Side-chain replacements in a minibinder against an AraC/XylS-type protein

Our target is a protein containing a helix-turn-helix domain of the AraC/XylS type, a family known for regulating bacterial transcription. The site we are looking at is built mainly from helices and their connecting loops, and it mixes hydrophobic side chains with charged ones.

Here is the target sequence: MKIYIKYMVSRRCIMMVKSNLEEIGIKYSSVQLGEIETLEKISIEQQEQLRTILLKSGLELMDDKKAIQIEQIKTIIIELIHHYREELKVNFSDYLSKKLNNNYTYLANLFSEAEGITIEHFIIIHKIEKVKELILYDELNLAEISYKLHYSSAAHLSNQFKKVTGLTPTFYKNLKNKRRNNIENL

And here is our starting design, a minibinder of 67 residues: MSERRYFSIKEDADIFFHLFNDDNKKEILDWYETYLAMLKRLADHGDKQAEKLYKELKEQYDEIKAS

Here is the predicted structure of the unmutated complex.
Amino acid sequence: MKIYIKYMVSRRCIMMVKSNLEEIGIKYSSVQLGEIETLEKISIEQQEQLRTILLKSGLELMDDKKAIQIEQIKTIIIELIHHYREELKVNFSDYLSKKLNNNYTYLANLFSEAEGITIEHFIIIHKIEKVKELILYDELNLAEISYKLHYSSAAHLSNQFKKVTGLTPTFYKNLKNKRRNNIENL
Amino acid sequence: MSERRYFSIKEDADIFFHLFNDDNKKEILDWYETYLAMLKRLADHGDKQAEKLYKELKEQYDEIKAS
């Protein structure tokens, strides 16, 4: 039986969830980010015990199929961006459809109805958040970042950054650095 | 991850609010307008973190615009 957990975003949570399952007496084959595979169906009583102990750790047990599908879409996208996967560039609709065993048009409509933005816009937003991180870390230039995140060019990245944030990457970096310099000069 | 995104937006807003001046005010207002629009859509679809952050950024935006 698969059980889905919202807000389970760190590998540290995996060991905590395993401990909680063992305390309740729920047998499991795996625990991964956002997901538990139990060996058997759990009772309503076990489900409520699990809900209670996870909530104490800030984790939410999911039992709405549509909400589960939306969180799966988000998790897949964030993992693809974090690992610079080629599926994010060219094969995303097929990858998502295969991974979730569902029609992409259905998943896209479900996501946009629930979230108020498209899957494509969600990808763009999260790529730009990664760009902000990489710019401020200052080990990669804009061309290198654009390659890593599957932009066609530094200009394409810059244009999308401005559409999403209202700022150029250079302006964003300079303003954040000015804050640090002001603190140091006090 | 959505918590990290809201934290990043909040962090940027606080920095920009402290650094705005006559030279950068237009660009900083553009940033606020972009994120307020996004946060409004998310709040209208039930996102409570977006609703909270929208109210905070709206207050900062109004103060910058009035200055």

None of these binders has been made or tested, so every structure and outcome is computed rather than measured. Each trial changes the best design so far, which we call the current lead, and is compared with it. The starting design holds that role first, although it cannot be placed on the target with confidence.

We begin with R4K, for which the computed result is essentially unaltered binding. This replacement, in the binder's first helix, trades one long, positive side chain for another. Neither version has a reliable placement, so we have no contacts to compare, and we keep the arginine.

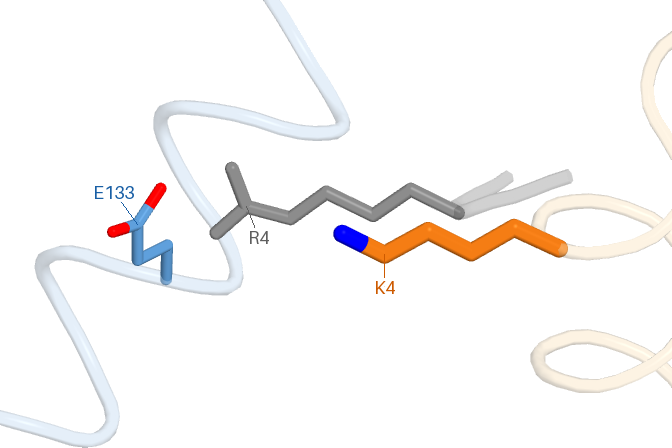
R4K is shown with target E133, with the old side chain in gray, the new one in orange and the target residue in blue. Dashes in these pictures mark polar contacts in a single prediction; the text goes by what most predictions agree on, which may be fewer bonds.

Next comes D12R, and this variant's predicted affinity sinks below that of the current lead. A short, negative side chain in the first helix becomes long and positive. Either charge or size could matter, but both complexes are too uncertain to tell us which. The aspartate stays.

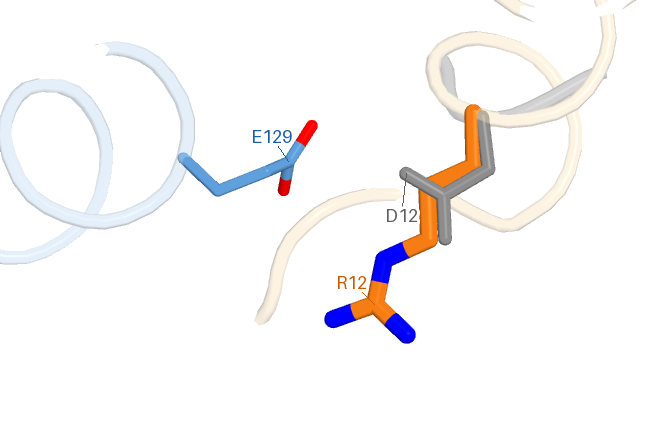
D12R is shown with target E129, with the old binder laid onto the new pose.

What we model now is E27V, and it appears to impair binding. Valine removes a charge from the binder's second helix, and its branched shape suits a helix less well than glutamate does. That is only a possible reason, since we have no dependable contacts. We keep the glutamate.

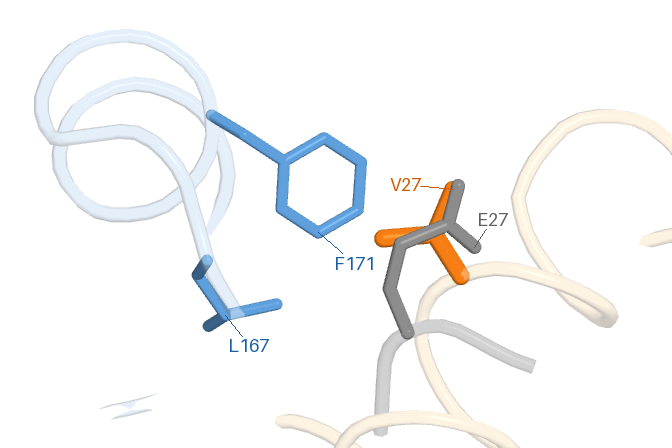
E27V is shown with target L167 and F171.

With H18Q and I28T together, the binder likely ranks below the current lead. The first helix trades a ring for an amide, and the second trades a hydrophobic side chain for a smaller, more polar one. The placement is still unsettled, and we cannot assign the loss to either replacement. Both are dropped.

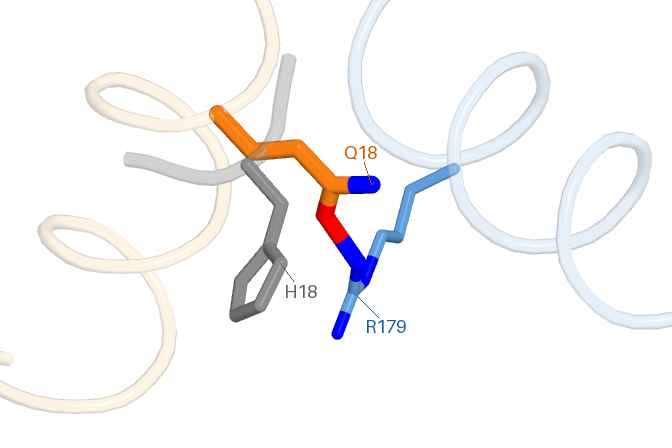
H18Q is shown with target R179.

For S8D, the prediction suggests little change in affinity. A small hydroxyl side chain in the first helix becomes a carboxylate, and the binder's position is uncertain either way. The added charge brings no evident benefit, so serine remains.

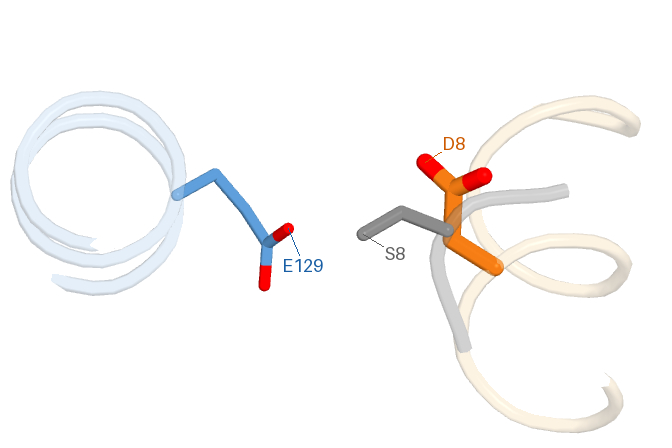
S8D is shown with target E129.

The computed outcome for I15E is binding much as before. Going from hydrophobic to charged is a substantial change for this first-helix position, but without a trustworthy complex we cannot say why it matters so little. The current lead keeps its isoleucine.

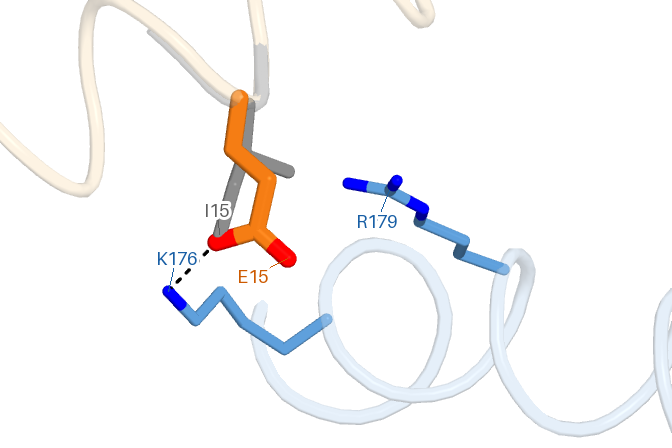
I15E is shown with target K176 and R179.

Now take D12Q, whose modelled affinity probably falls below that of the current lead. Again, no reliable contacts explain the result. But a neutral replacement and a positive one have both lost ground here, which suggests that aspartate's negative charge, or its short reach, is useful. We retain it.

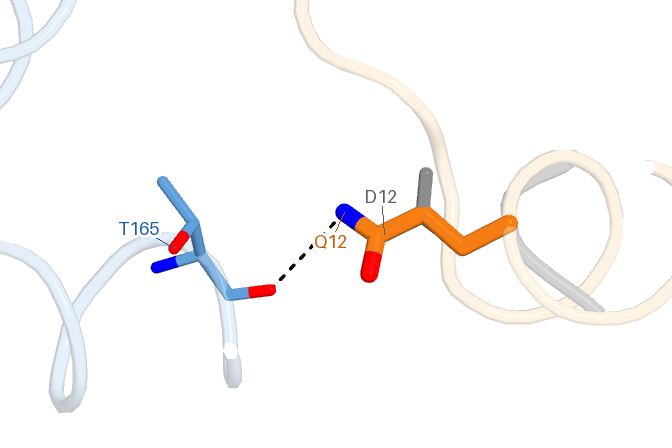
D12Q is shown with target T165, with the old binder laid onto the new pose.

In this trial we model H18E, and it appears to enhance binding. With histidine, the binder has no settled position. With glutamate it does, and this first-helix residue lies against target R179 and forms a salt bridge with it. Pairing a carboxylate with arginine's positive charge plausibly helps hold the helix in place. H18E is carried forward into the current lead.

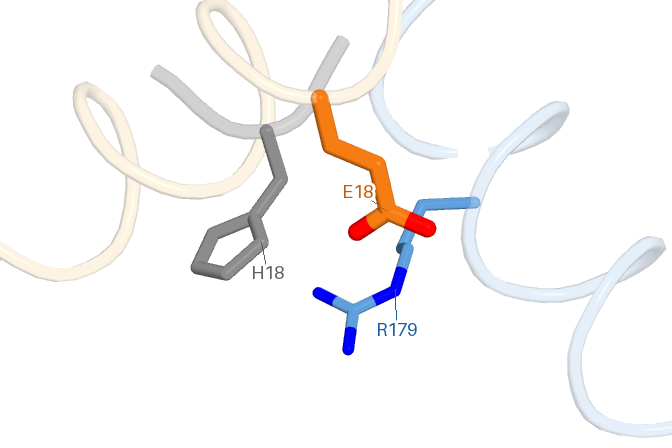
H18E is shown with target R179.

With L19W, the binder is expected to rank far below the current lead. The leucine, near the end of the first helix, nestles against target L175, K178 and R179. Lysine and arginine have hydrocarbon stems, so they too can make good neighbors for leucine. With tryptophan, the placement becomes unreliable, perhaps because the double ring is too bulky for this spot. Leucine stays.

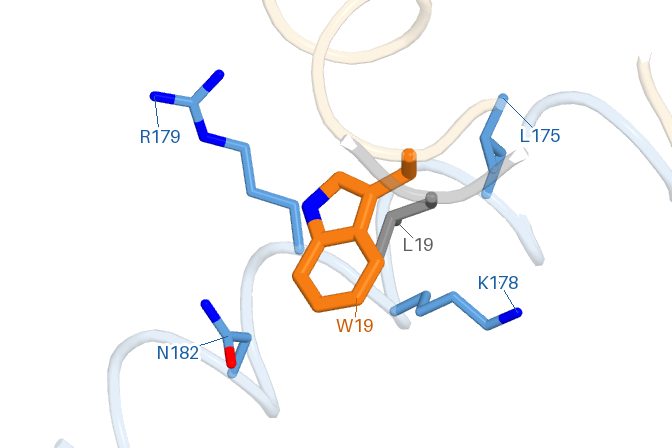
L19W is shown with target L175, K178, R179 and N182.

For M38F, the prediction points to a large gain in affinity. The methionine, in the second helix, makes no consistent contact with the target. Phenylalanine rests against target I117, H121 and I125, and nearby, binder R41 now meets target G116 while binder L42 meets target I117. A rigid, flat ring probably covers this largely hydrophobic patch better than a flexible chain can. This variant becomes the current lead.

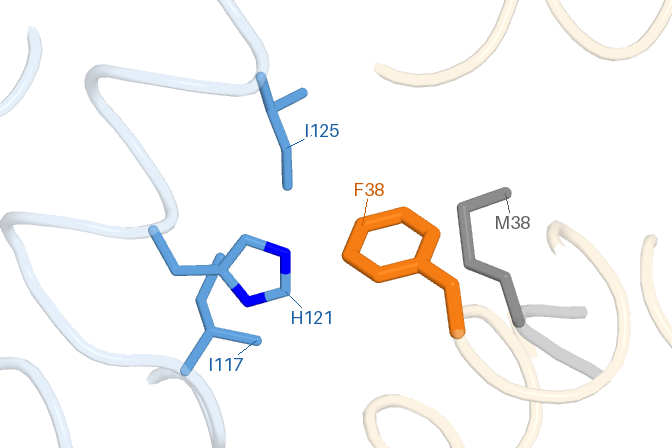
M38F is shown with target I117, H121 and I125.

When we compute N24M, we get much weaker binding. The asparagine sits in the loop between the binder's first and second helices, touching target F171. Methionine might seem a natural partner for that ring, yet the complex becomes uncertain. Asparagine often supports turns, so the loop's shape may depend on it, and we keep it.

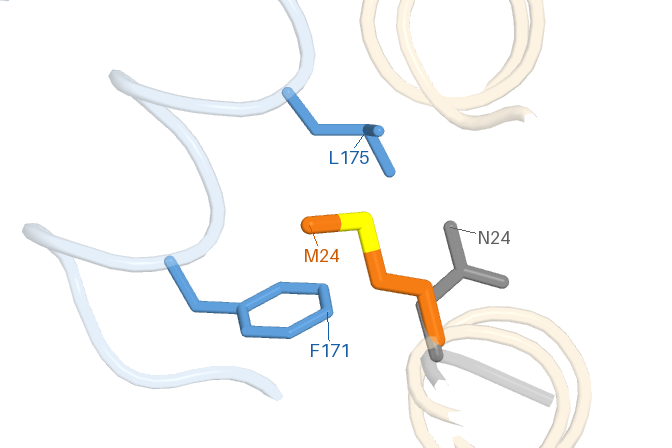
N24M is shown with target F171 and L175, with the variant laid onto the earlier design's pose.

The E27W variant's predicted affinity drops far below that of the current lead. The glutamate also lies against target F171, and with tryptophan we lose any dependable placement. Valine and tryptophan have now both fared poorly here, so this position may need a flexible, polar side chain that can touch the ring while keeping its tip in water. Glutamate remains.

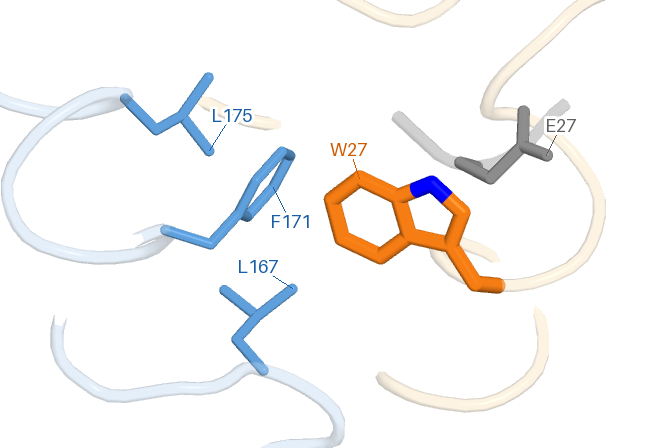
E27W is shown with target L167, F171 and L175.

Here we model L19F with D30S, and the pair appears to leave binding about the same. In the current lead, binder L19 touches target L175 and R179. Phenylalanine keeps R179 but exchanges L175 for target K178 and N182. In the second helix, binder D30 only grazes target G166, whereas serine hydrogen-bonds to its backbone. Meanwhile, binder R41 loses its contact with target G116. The gains and losses may simply cancel, and neither replacement is carried forward.

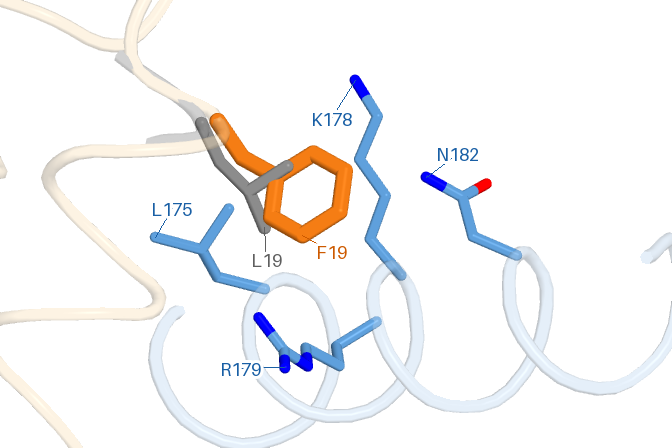
L19F is shown with target L175, K178, R179 and N182.

With E18D and L19G, the binder likely ranks far below the current lead. Beforehand, the glutamate forms its salt bridge with target R179, and the leucine contacts target L175 and R179. Afterward, the binder cannot be placed reliably. Aspartate keeps the charge but shortens its reach, while glycine removes the side chain and tends to loosen a helix. Either could be responsible, and we discard both.

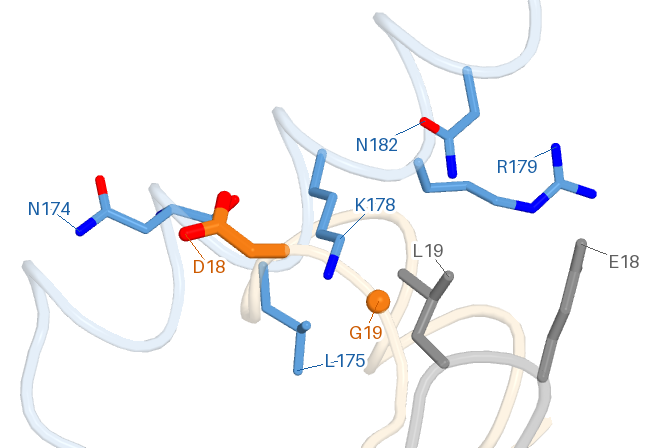
L19G and E18D are shown with target N174, L175, K178, R179 and N182, with the variant laid onto the earlier design's pose.

For F16K with T34Y, the prediction signals a large loss of affinity. Binder F16, in the first helix, sits among target L167, Y172 and L175, and binder T34, in the second, leans on target T165. The variant has no well-defined position on the target. Lysine would bring a charge into a hydrophobic cluster, and tyrosine might crowd a close contact, but this trial cannot separate those effects. The current lead is unchanged.

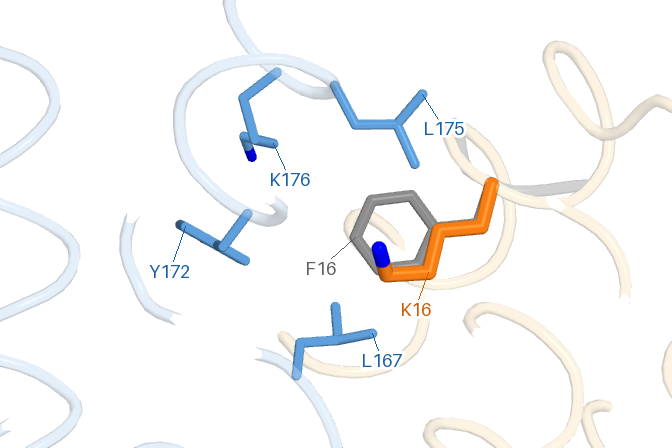
F16K is shown with target L167, Y172, L175 and K176, with the variant laid onto the earlier design's pose.

The computed result for W31Y is much tighter binding. Tryptophan, in the second helix, contacts target T165 and L167, while tyrosine keeps only L167. The contacts alone therefore do not explain the gain. Perhaps the smaller ring lets the surrounding interface settle more comfortably. W31Y joins the current lead.

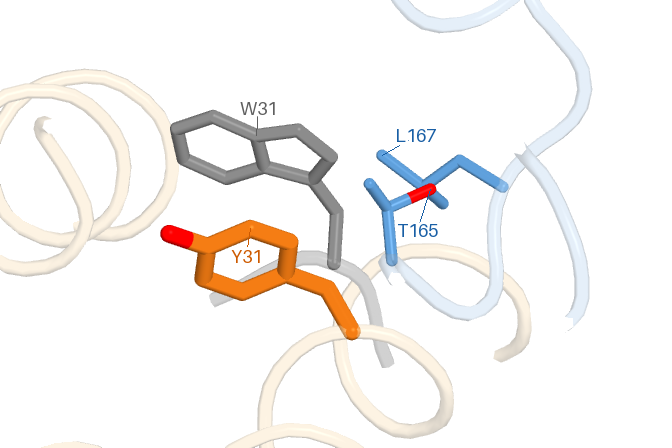
W31Y is shown with target T165 and L167.

Now consider R5A with Y35Q, a variant whose predicted affinity rises above that of the current lead. Binder R5, in the first helix, has no lasting target contact, and alanine just brushes target I125 and H126. In the second helix, binder Y35 hydrogen-bonds to target K132 and lies against target V164 and T165, whereas glutamine hydrogen-bonds to the backbone of V164.

Elsewhere, binder M1 now uses its backbone to hydrogen-bond with target K74 and E115, and it rests on target F122. Binder R41 and L42 both lose touch with target I117. The smaller side chains may allow the binder to reseat itself, though we cannot credit either alone. Both replacements are kept.

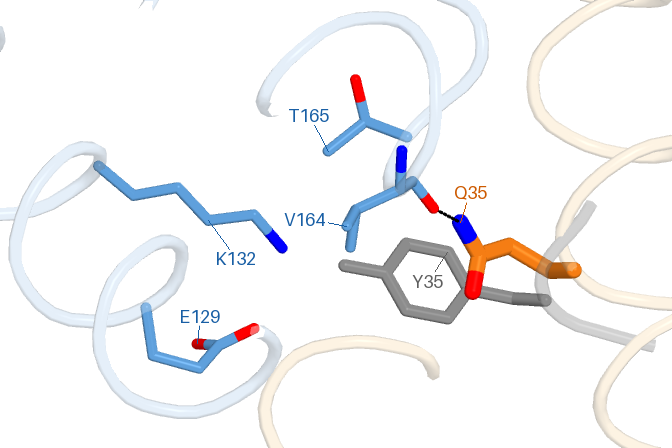
Y35Q is shown with target E129, K132, V164 and T165.

That gives us the best design of the series, which carries R5A, H18E, W31Y, Y35Q and M38F and is predicted to bind far better than the start.

Here is its sequence: MSERAYFSIKEDADIFFELFNDDNKKEILDYYETQLAFLKRLADHGDKQAEKLYKELKEQYDEIKAS

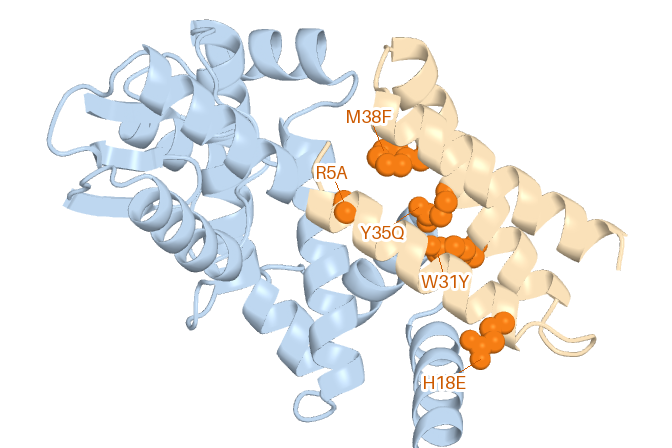
The whole final complex is shown with the target in pale blue, the binder in pale orange and the side chains that differ from the start as orange spheres.

So what does this target want from a binder? The predictions favor two helices presenting hydrophobic side chains of well-matched size. Binder F38 covers target H121 and I125, binder F16 sits among target L167, Y172, L175 and K176, and binder L19 and I28 both meet target L175. At binder position 31, beside target L167, tyrosine is strongly preferred to tryptophan. At position 19, leucine serves well, and phenylalanine seems tolerated, at least alongside D30S.

The predictions also favor acidic side chains within reach of the target's positive charges. Binder E18 pairs with target R179. In the final complex, binder D12 forms salt bridges with target K132 and K176 and a hydrogen bond with target Y172, which may explain why arginine and glutamine do worse there. Extra acids at binder positions 8 and 15 bring no predicted gain in the starting design. Around target F171, the preference is for the binder's polar N24 and E27, and binder A5 and Q35 are favored as a pair.

As for what to avoid, the predictions argue against tryptophan at binder positions 19, 27 and 31, hydrophobic replacements at 24 and 27, and giving up the aspartate at 12. They also disfavor H18Q with I28T, E18D with L19G, and F16K with T34Y, although we know those only as pairs.